# Editing an antibody against a Pseudomonas thioredoxin family protein

Target, a thioredoxin family protein from Pseudomonas: MPIRDVSEAEFNRAMHLLGMPALLYVWAPWCAPCRLFSPIYQQTVTPFPGVAAFRINAASAPQIQTALNLATVPAVLAFNRDGKETGRFIGLKNGQQLHEWVLAHLTTPAPPSPR

Starting antibody Fv: VH: QVQLQQSDAELVKPGASVKISCKASGYNYVFTRLHWVKQKPEQGLEWIGYIMFFFGDTKYNEKFKGKATLTADKSSSTAYMQLNSLTSEDSAVYFCKMGTYEYWGQGTTLTVSS VL: DIVMTQSQKFMSTSLGNRVSVTCKASQNIRNYLAWFQQKPGQSPKTLIYSANTRASGVPDRFTGSGSGTDFTLTINNVQSEDLAEYFCQQYSSLQWTFGGGTKLEIK

Predicted starting complex, target first:
Amino acid sequence: MPIRDVSEAEFNRAMHLLGMPALLYVWAPWCAPCRLFSPIYQQTVTPFPGVAAFRINAASAPQIQTALNLATVPAVLAFNRDGKETGRFIGLKNGQQLHEWVLAHLTTPAPPSPR
Amino acid sequence: QVQLQQSDAELVKPGASVKISCKASGYNYVFTRLHWVKQKPEQGLEWIGYIMFFFGDTKYNEKFKGKATLTADKSSSTAYMQLNSLTSEDSAVYFCKMGTYEYWGQGTTLTVSS
Amino acid sequence: DIVMTQSQKFMSTSLGNRVSVTCKASQNIRNYLAWFQQKPGQSPKTLIYSANTRASGVPDRFTGSGSGTDFTLTINNVQSEDLAEYFCQQYSSLQWTFGGGTKLEIK
């Protein structure tokens, strides 16, 4: 699934109409770790089926930061099809760590394990 | 743990309006939909619509457009359903519900009697 | 609208028996189906979601099966506290619809 860059209003509208699990990556222009993580999020999350993937600039999302009690970036939040948050992390993950985290938090059946 | 506390039973006259409340406590589901469901013994359960607390976005079953108006106050975590132009067909138990299948309120009985 | 049909409105059984409640969708809803138990004067209680996943605290004598259009709630070893109405809900879309319900009586 392609990752959508969203404003605060666009994310709200997407979640309002969405009937599937979602991921939200929260970043900021002043966030040096976000420069390392942004390509990891893009590469790791794009291949996941059955999930809507978003990213939002915290510098222009004050209501979402308050509502979600976000103090630090980078952060990734997972939501189920009802819009309930099922998990979050703050800071960096490598691609494998992020992949395993996504599988664990989206209530999507895990792909078959490699042997 | 989520609790959904609904307002007390109402006895009202035809043609009036009523406003039923549902207070969510325990966990604030900012992007979770709070749904309303009507239950009559002879007609079963009907979905009325939902509201999302963050910006107050709503969706209605077409059958209830004009009958029901959903609002919310996110600061108090309270959702409201106003029912207009009441008739005896509106006499029912009304539930609020959070999550697709997780939490039901205790129900609010509405009796419309002349 | 997706019509949910429970063809049996009433069922009667004896303690310890196995009973099956059926629910049929007018179109393919994959596994987006939940089962509820409702006792008189109470709110519905979730038994099964995702067609076959038991909700927390639900005894394992309740099992759900089926996908697509045909779904079954099976109650093994029926107990006296299982006297209730059972109904299904589809949630394949945000416009939910419910089955008409099946009242279980125990002889």

The site spans two helical patches of the target, around M15 and A67, and the R81–E85 loop. HC and LC mark the antibody's heavy and light chains, numbered sequentially along each; residues without a prefix belong to the target. All structures and effects here come from computation, and none has been measured. Each mutant is made from the running best and compared with it.

## 1. Is predicted binding diminished in the HC F31Q mutant?

Yes, greatly. HC F31, in CDR-H1, rests against F11, M15, I64, L68 and F79, all hydrophobic. With glutamine, no reliable complex is modelled. A polar amide is probably a poor substitute for a ring in so greasy a pocket.

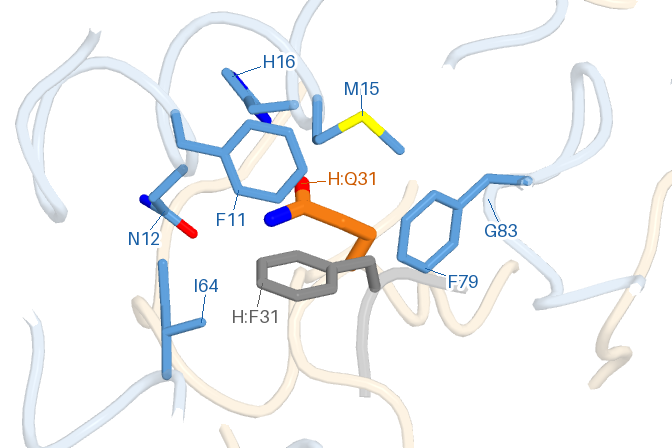
HC F31Q overlaid on the earlier pose near F11, M15 and F79, with the old side chain gray, the new one orange and target residues blue. Here and below, any dashes link polar atoms that lie close in one sampled model; the text goes by what most predictions agree on, which may be fewer bonds.

## 2. What change in predicted affinity results from HC F31D?

It falls steeply, and the binding mode becomes uncertain. Aspartate is too short to replace the ring and would bury a charge. Together, the two substitutions suggest that this pocket needs nonpolar bulk.

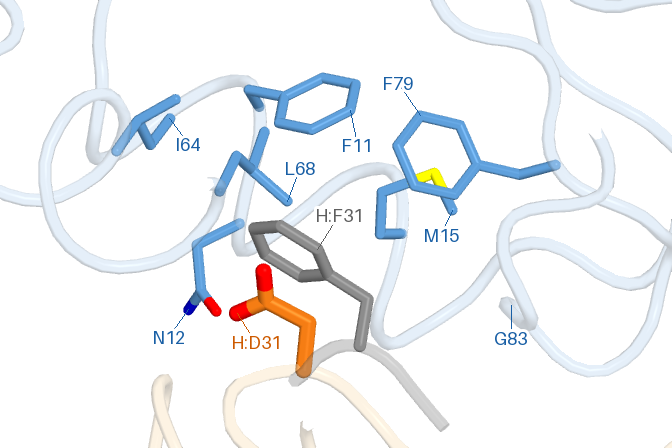
HC F31D overlaid on the earlier pose near F11, M15, L68 and F79.

## 3. How does HC V30E affect the computed favourability of binding?

It goes down sharply. HC V30 in CDR-H1 leans on A67, whereas the mutant has no dependable placement. Alanine's methyl group offers nothing to a carboxylate, which may explain why altering so small a contact costs so much.

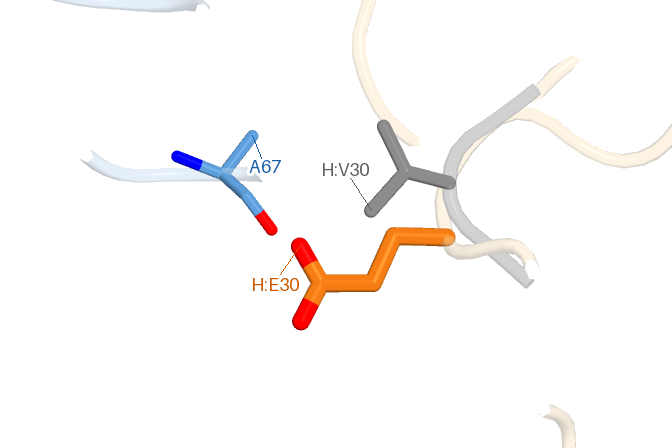
HC V30E overlaid on the earlier pose beside A67.

## 4. Is modelled binding diminished in the HC Y29D mutant?

No, it is about the same. The CDR-H1 tyrosine has no consistent target contact, while aspartate touches K84 and hydrogen-bonds to the E85 backbone. HC F31 also reaches G83, but HC M52 loses M15 and HC F54 loses Q63 and I64. The gains and losses seem to cancel, and the edit is not kept.

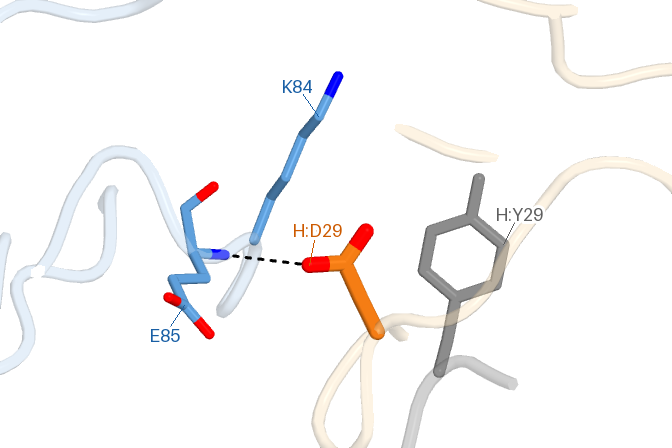
HC Y29D beside K84 and E85.

## 5. What happens to predicted affinity with HC M52H?

It drops a long way. HC M52, in CDR-H2, lies against N12, M15 and H16; with histidine, the complex cannot be modelled with confidence. Flexible, nonpolar methionine can presumably mould itself to this helix better than a rigid, polar ring.

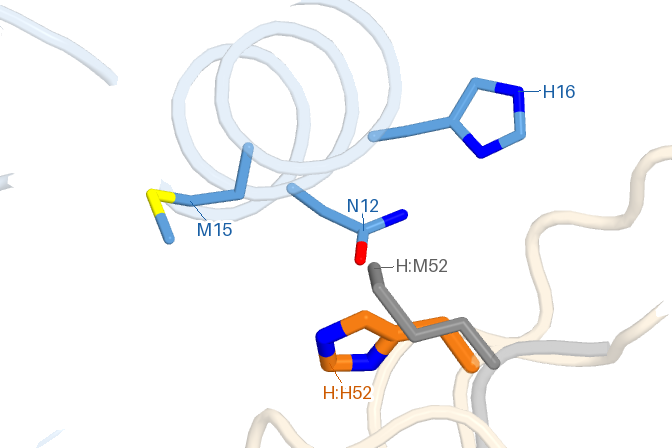
HC M52H beside N12, M15 and H16.

## 6. How does HC R33M affect the computed favourability of binding?

It goes down heavily, leaving no trustworthy pose. HC R33, in CDR-H1, hydrogen-bonds to the backbone of M15, H16, L18 and R81, tying a helix end to the neighbouring loop. Methionine has much of arginine's length but cannot donate these bonds.

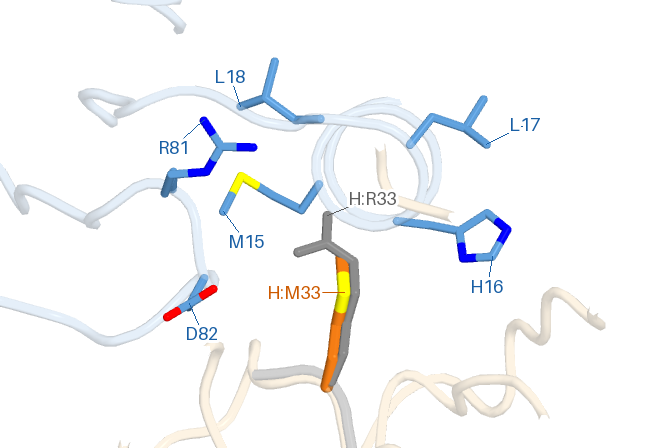
HC R33M overlaid on the earlier pose near M15, H16, L18 and R81.

## 7. Is predicted binding diminished in the HC R33N mutant?

Yes, severely, and no convincing complex emerges. Asparagine can donate hydrogen bonds, but it is neutral and probably too short to span the backbone carbonyls that arginine reaches.

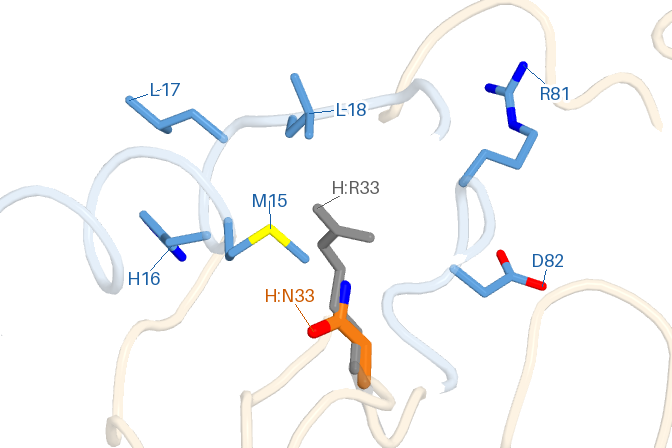
HC R33N overlaid on the earlier pose near M15, H16, L18 and R81.

## 8. What change in predicted affinity results from HC R33W?

It falls steeply, with the antibody's placement left unresolved. Tryptophan is large, but its rigid ring carries just one donor. Bulk apparently cannot stand in for arginine's fan of hydrogen bonds.

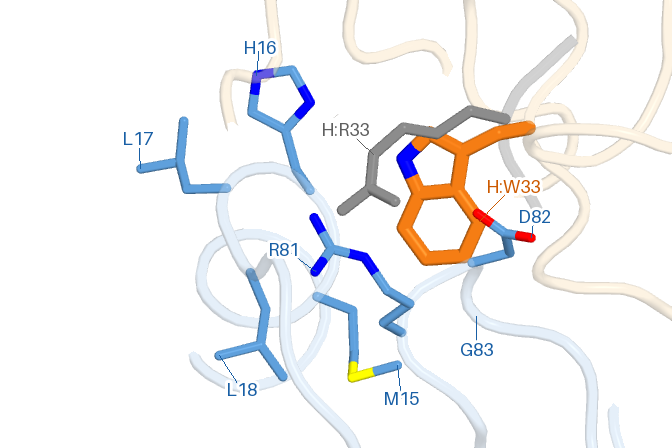
HC R33W overlaid on the earlier pose near M15, H16, L18 and R81.

## 9. How does HC T32Y affect the computed favourability of binding?

It goes up greatly. Threonine at this CDR-H1 position only grazes D82, G83 and K84. Tyrosine packs against all three, and its backbone hydrogen-bonds to that of G83, while HC R33 gains a main-chain bond with D82. Firmer engagement of this loop likely explains the gain, and the mutant becomes the running best.

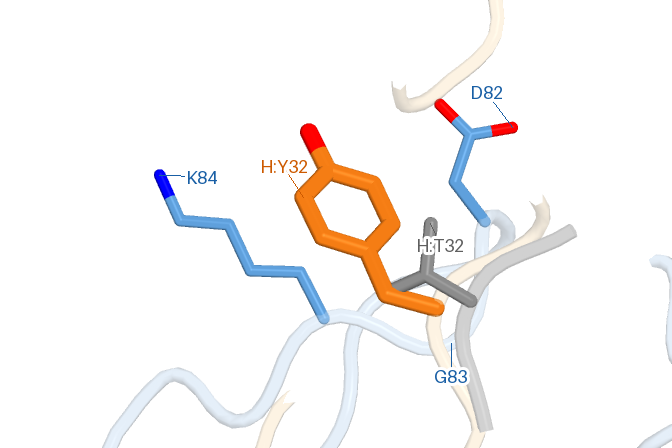
HC T32Y beside D82, G83 and K84.

## 10. Is modelled binding diminished in the HC E102P mutant?

Yes, plainly. In the running best, HC E102 of CDR-H3 forms a salt bridge with K84. Proline makes no lasting contact, and the hydrogen bond from HC Y103 to K84 disappears too. LC Y91 and LC S92 gain backbone bonds to R81, and LC L94 touches L17, but these apparently do not compensate. Proline may also constrain the loop.

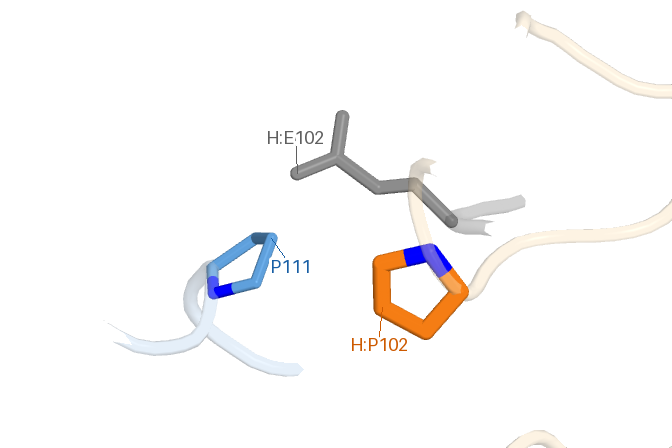
HC E102P near P111, with the old binder laid onto the new pose.

## 11. What happens to predicted affinity with HC D57L?

It holds steady. HC D57, in CDR-H2, hydrogen-bonds to N12 and touches H16; leucine simply packs against both. Elsewhere, HC V30 reaches L68, HC F31 reaches G83 and LC Y91 bonds to R81, while HC Y32 loses G83 and HC R33 loses its main-chain bond with D82. The bond to N12 looks dispensable, but the edit is not kept.

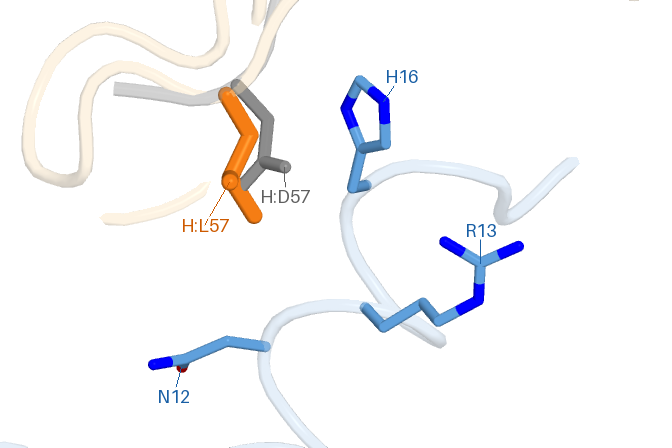
HC D57L beside N12, R13 and H16.

## 12. How does HC F55E affect the computed favourability of binding?

It goes down sharply, and the model finds no credible pose. HC F55, in CDR-H2, covers N12 and Q63. Although both are polar, they seem to suit a broad aromatic face better than a charged group that is costly to strip of water.

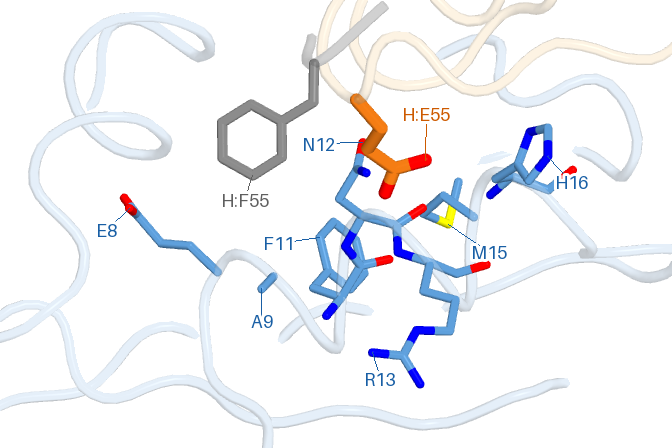
HC F55E overlaid on the earlier pose near E8, N12 and R13.

## 13. Is predicted binding diminished in the HC Y32D mutant?

No, it is clearly enhanced, and this becomes the running best. Of tyrosine's three loop partners, aspartate keeps only K84. The main-chain bonds to G83 and D82 go, as do the links from HC E102 and HC Y103 to K84. In exchange, HC N28 hydrogen-bonds to the A67 backbone, HC V30 reaches L68 and HC F31 reaches G83.

CDR-H1 may sit better this way, and a negative charge could suit K84, though no salt bridge is seen. What tyrosine and aspartate share, and threonine lacks, is steady contact with that lysine.

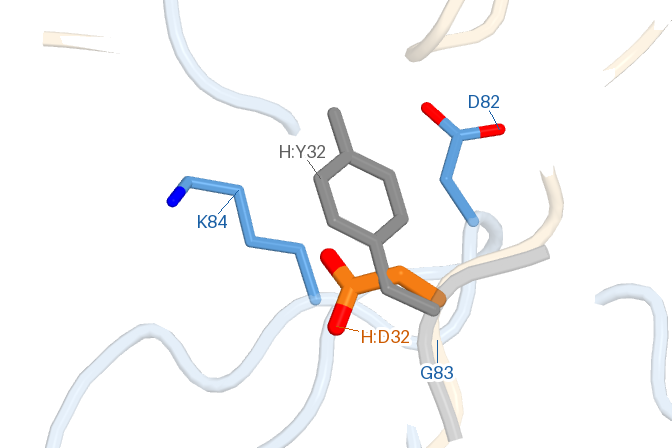
HC Y32D beside D82, G83 and K84.

## 14. What change in predicted affinity results from HC F54M?

It falls a long way. HC F54, in CDR-H2, bridges two helices by touching N12, Q63, I64 and A67. Methionine is also hydrophobic, yet yields no reliable complex, so the ring's flat, rigid shape probably matters.

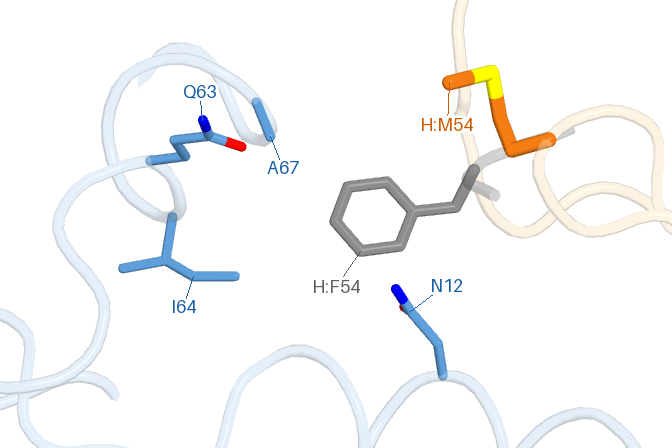
HC F54M beside N12, Q63, I64 and A67.

## 15. How does HC Y101S affect the computed favourability of binding?

It goes down heavily, and the pose becomes uncertain. HC Y101, in CDR-H3, lies against P111 in the target's C-terminal tail. Aromatic rings pack well on proline, and serine offers little comparable surface. That one contact may not explain the whole loss.

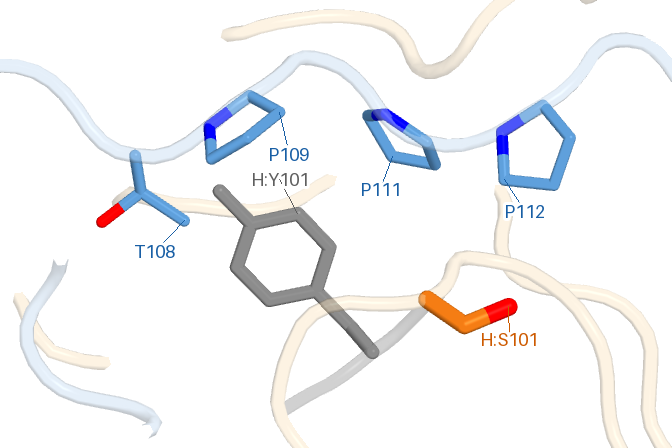
HC Y101S overlaid on the earlier pose near T108, P111 and P112.

## 16. Is modelled binding diminished in the HC E102V mutant?

No, it is essentially unchanged, and the edit is not kept. HC E102 now touches P111 and P112 and sits near the like-charged D82. Valine removes that repulsion but retains only P111. Unlike the earlier proline, it has no salt bridge to give up, which may be why it is tolerated.

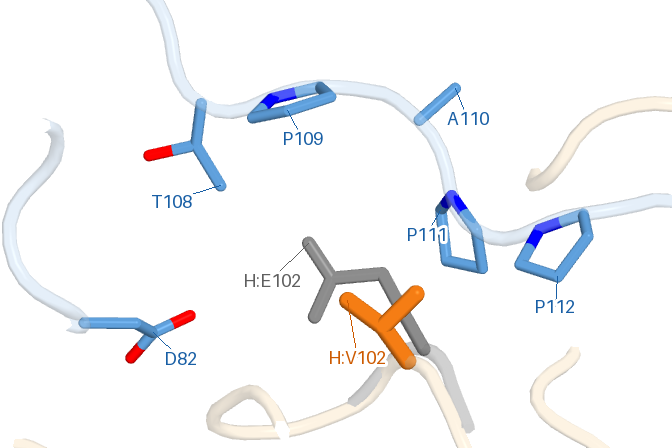
HC E102V beside D82, P111 and P112.

## 17. What happens to predicted affinity with HC T100S?

It rises distinctly, making this the running best. Both residues at this CDR-H3 position hydrogen-bond to D82 through backbone and side chain. LC S92 gains a backbone bond to R81, while HC M52 loses N12 and HC F55 loses Q63. Shedding a methyl group may ease the fit, but the contacts do not clearly explain the gain.

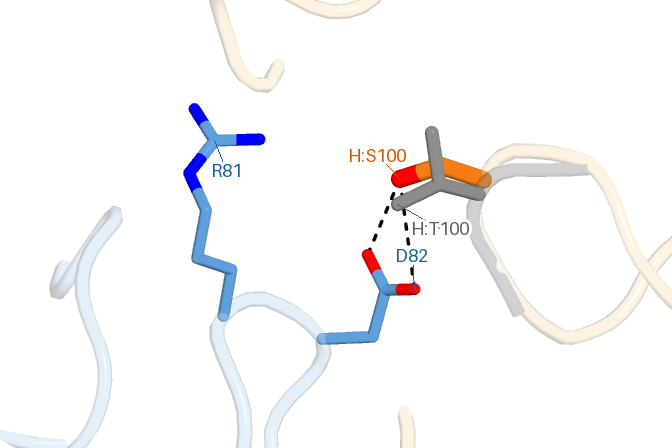
HC T100S beside R81 and D82.

## 18. How does HC R33L affect the computed favourability of binding?

It goes down sharply, with no dependable complex. HC R33 here bonds to the backbone of D82 as well as M15, H16, L18 and R81. Leucine's side chain has no donors and, like the other replacements, presumably cannot sustain this network.

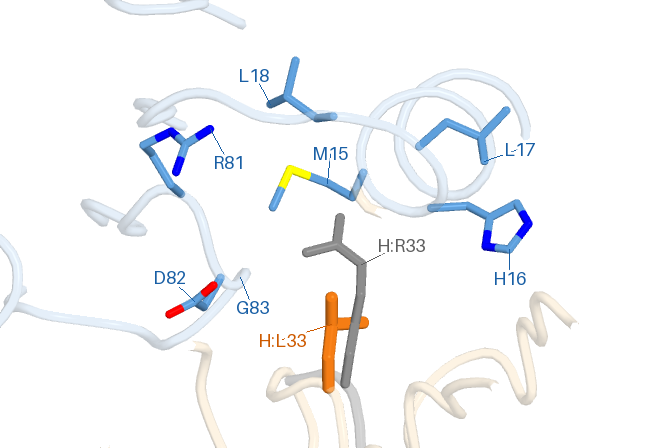
HC R33L overlaid on the earlier pose near M15, H16, L18, R81 and D82.

## Which design comes out best?

It is mutant 17, carrying HC T32D/T100S, with position 32 reached by way of tyrosine. Its interface is modelled with confidence, and its predicted binding is far better than that of the starting antibody.

Final sequence: VH: QVQLQQSDAELVKPGASVKISCKASGYNYVFDRLHWVKQKPEQGLEWIGYIMFFFGDTKYNEKFKGKATLTADKSSSTAYMQLNSLTSEDSAVYFCKMGSYEYWGQGTTLTVSS VL: DIVMTQSQKFMSTSLGNRVSVTCKASQNIRNYLAWFQQKPGQSPKTLIYSANTRASGVPDRFTGSGSGTDFTLTINNVQSEDLAEYFCQQYSSLQWTFGGGTKLEIK

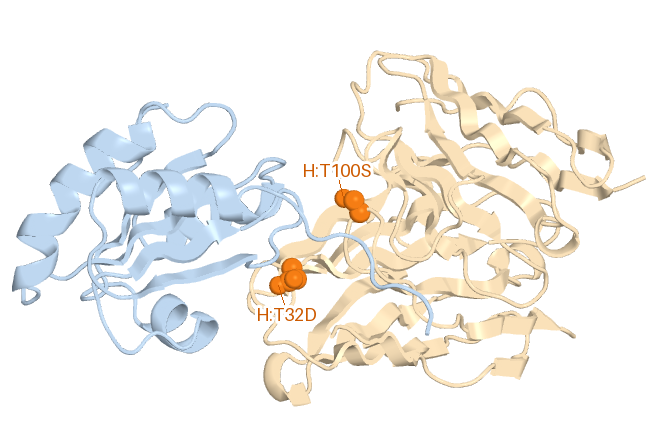
The final complex, with the target pale blue, the binder pale orange and the side chains that differ from the start as orange spheres.

## What does this target want from a binder?

The predictions favor a hydrophobic core beside a network of backbone hydrogen bonds. HC F31 supplies a ring for the pocket of F11, M15 and F79, and HC R33 supplies long-reaching donors for the backbone around H16 and R81. Around them, the models prefer nonpolar HC V30 and HC M52 and aromatic HC F54 and HC F55 against the helices, with aromatic HC Y101 on the proline-rich tail.

At the D82–K84 loop, the preferred choices are aspartate at HC 32, beside K84, and a small hydroxyl side chain at HC 100, bonded to D82. The light chain adds contacts with R81, L17 and the tail, though no edit tests them. HC 29, HC 57 and HC 102 each tolerate a change without gaining from it.

The predictions argue against polar or charged replacements in the hydrophobic core, trading away the rings at HC 54 or HC 101, proline at HC 102, and replacing the arginine at HC 33.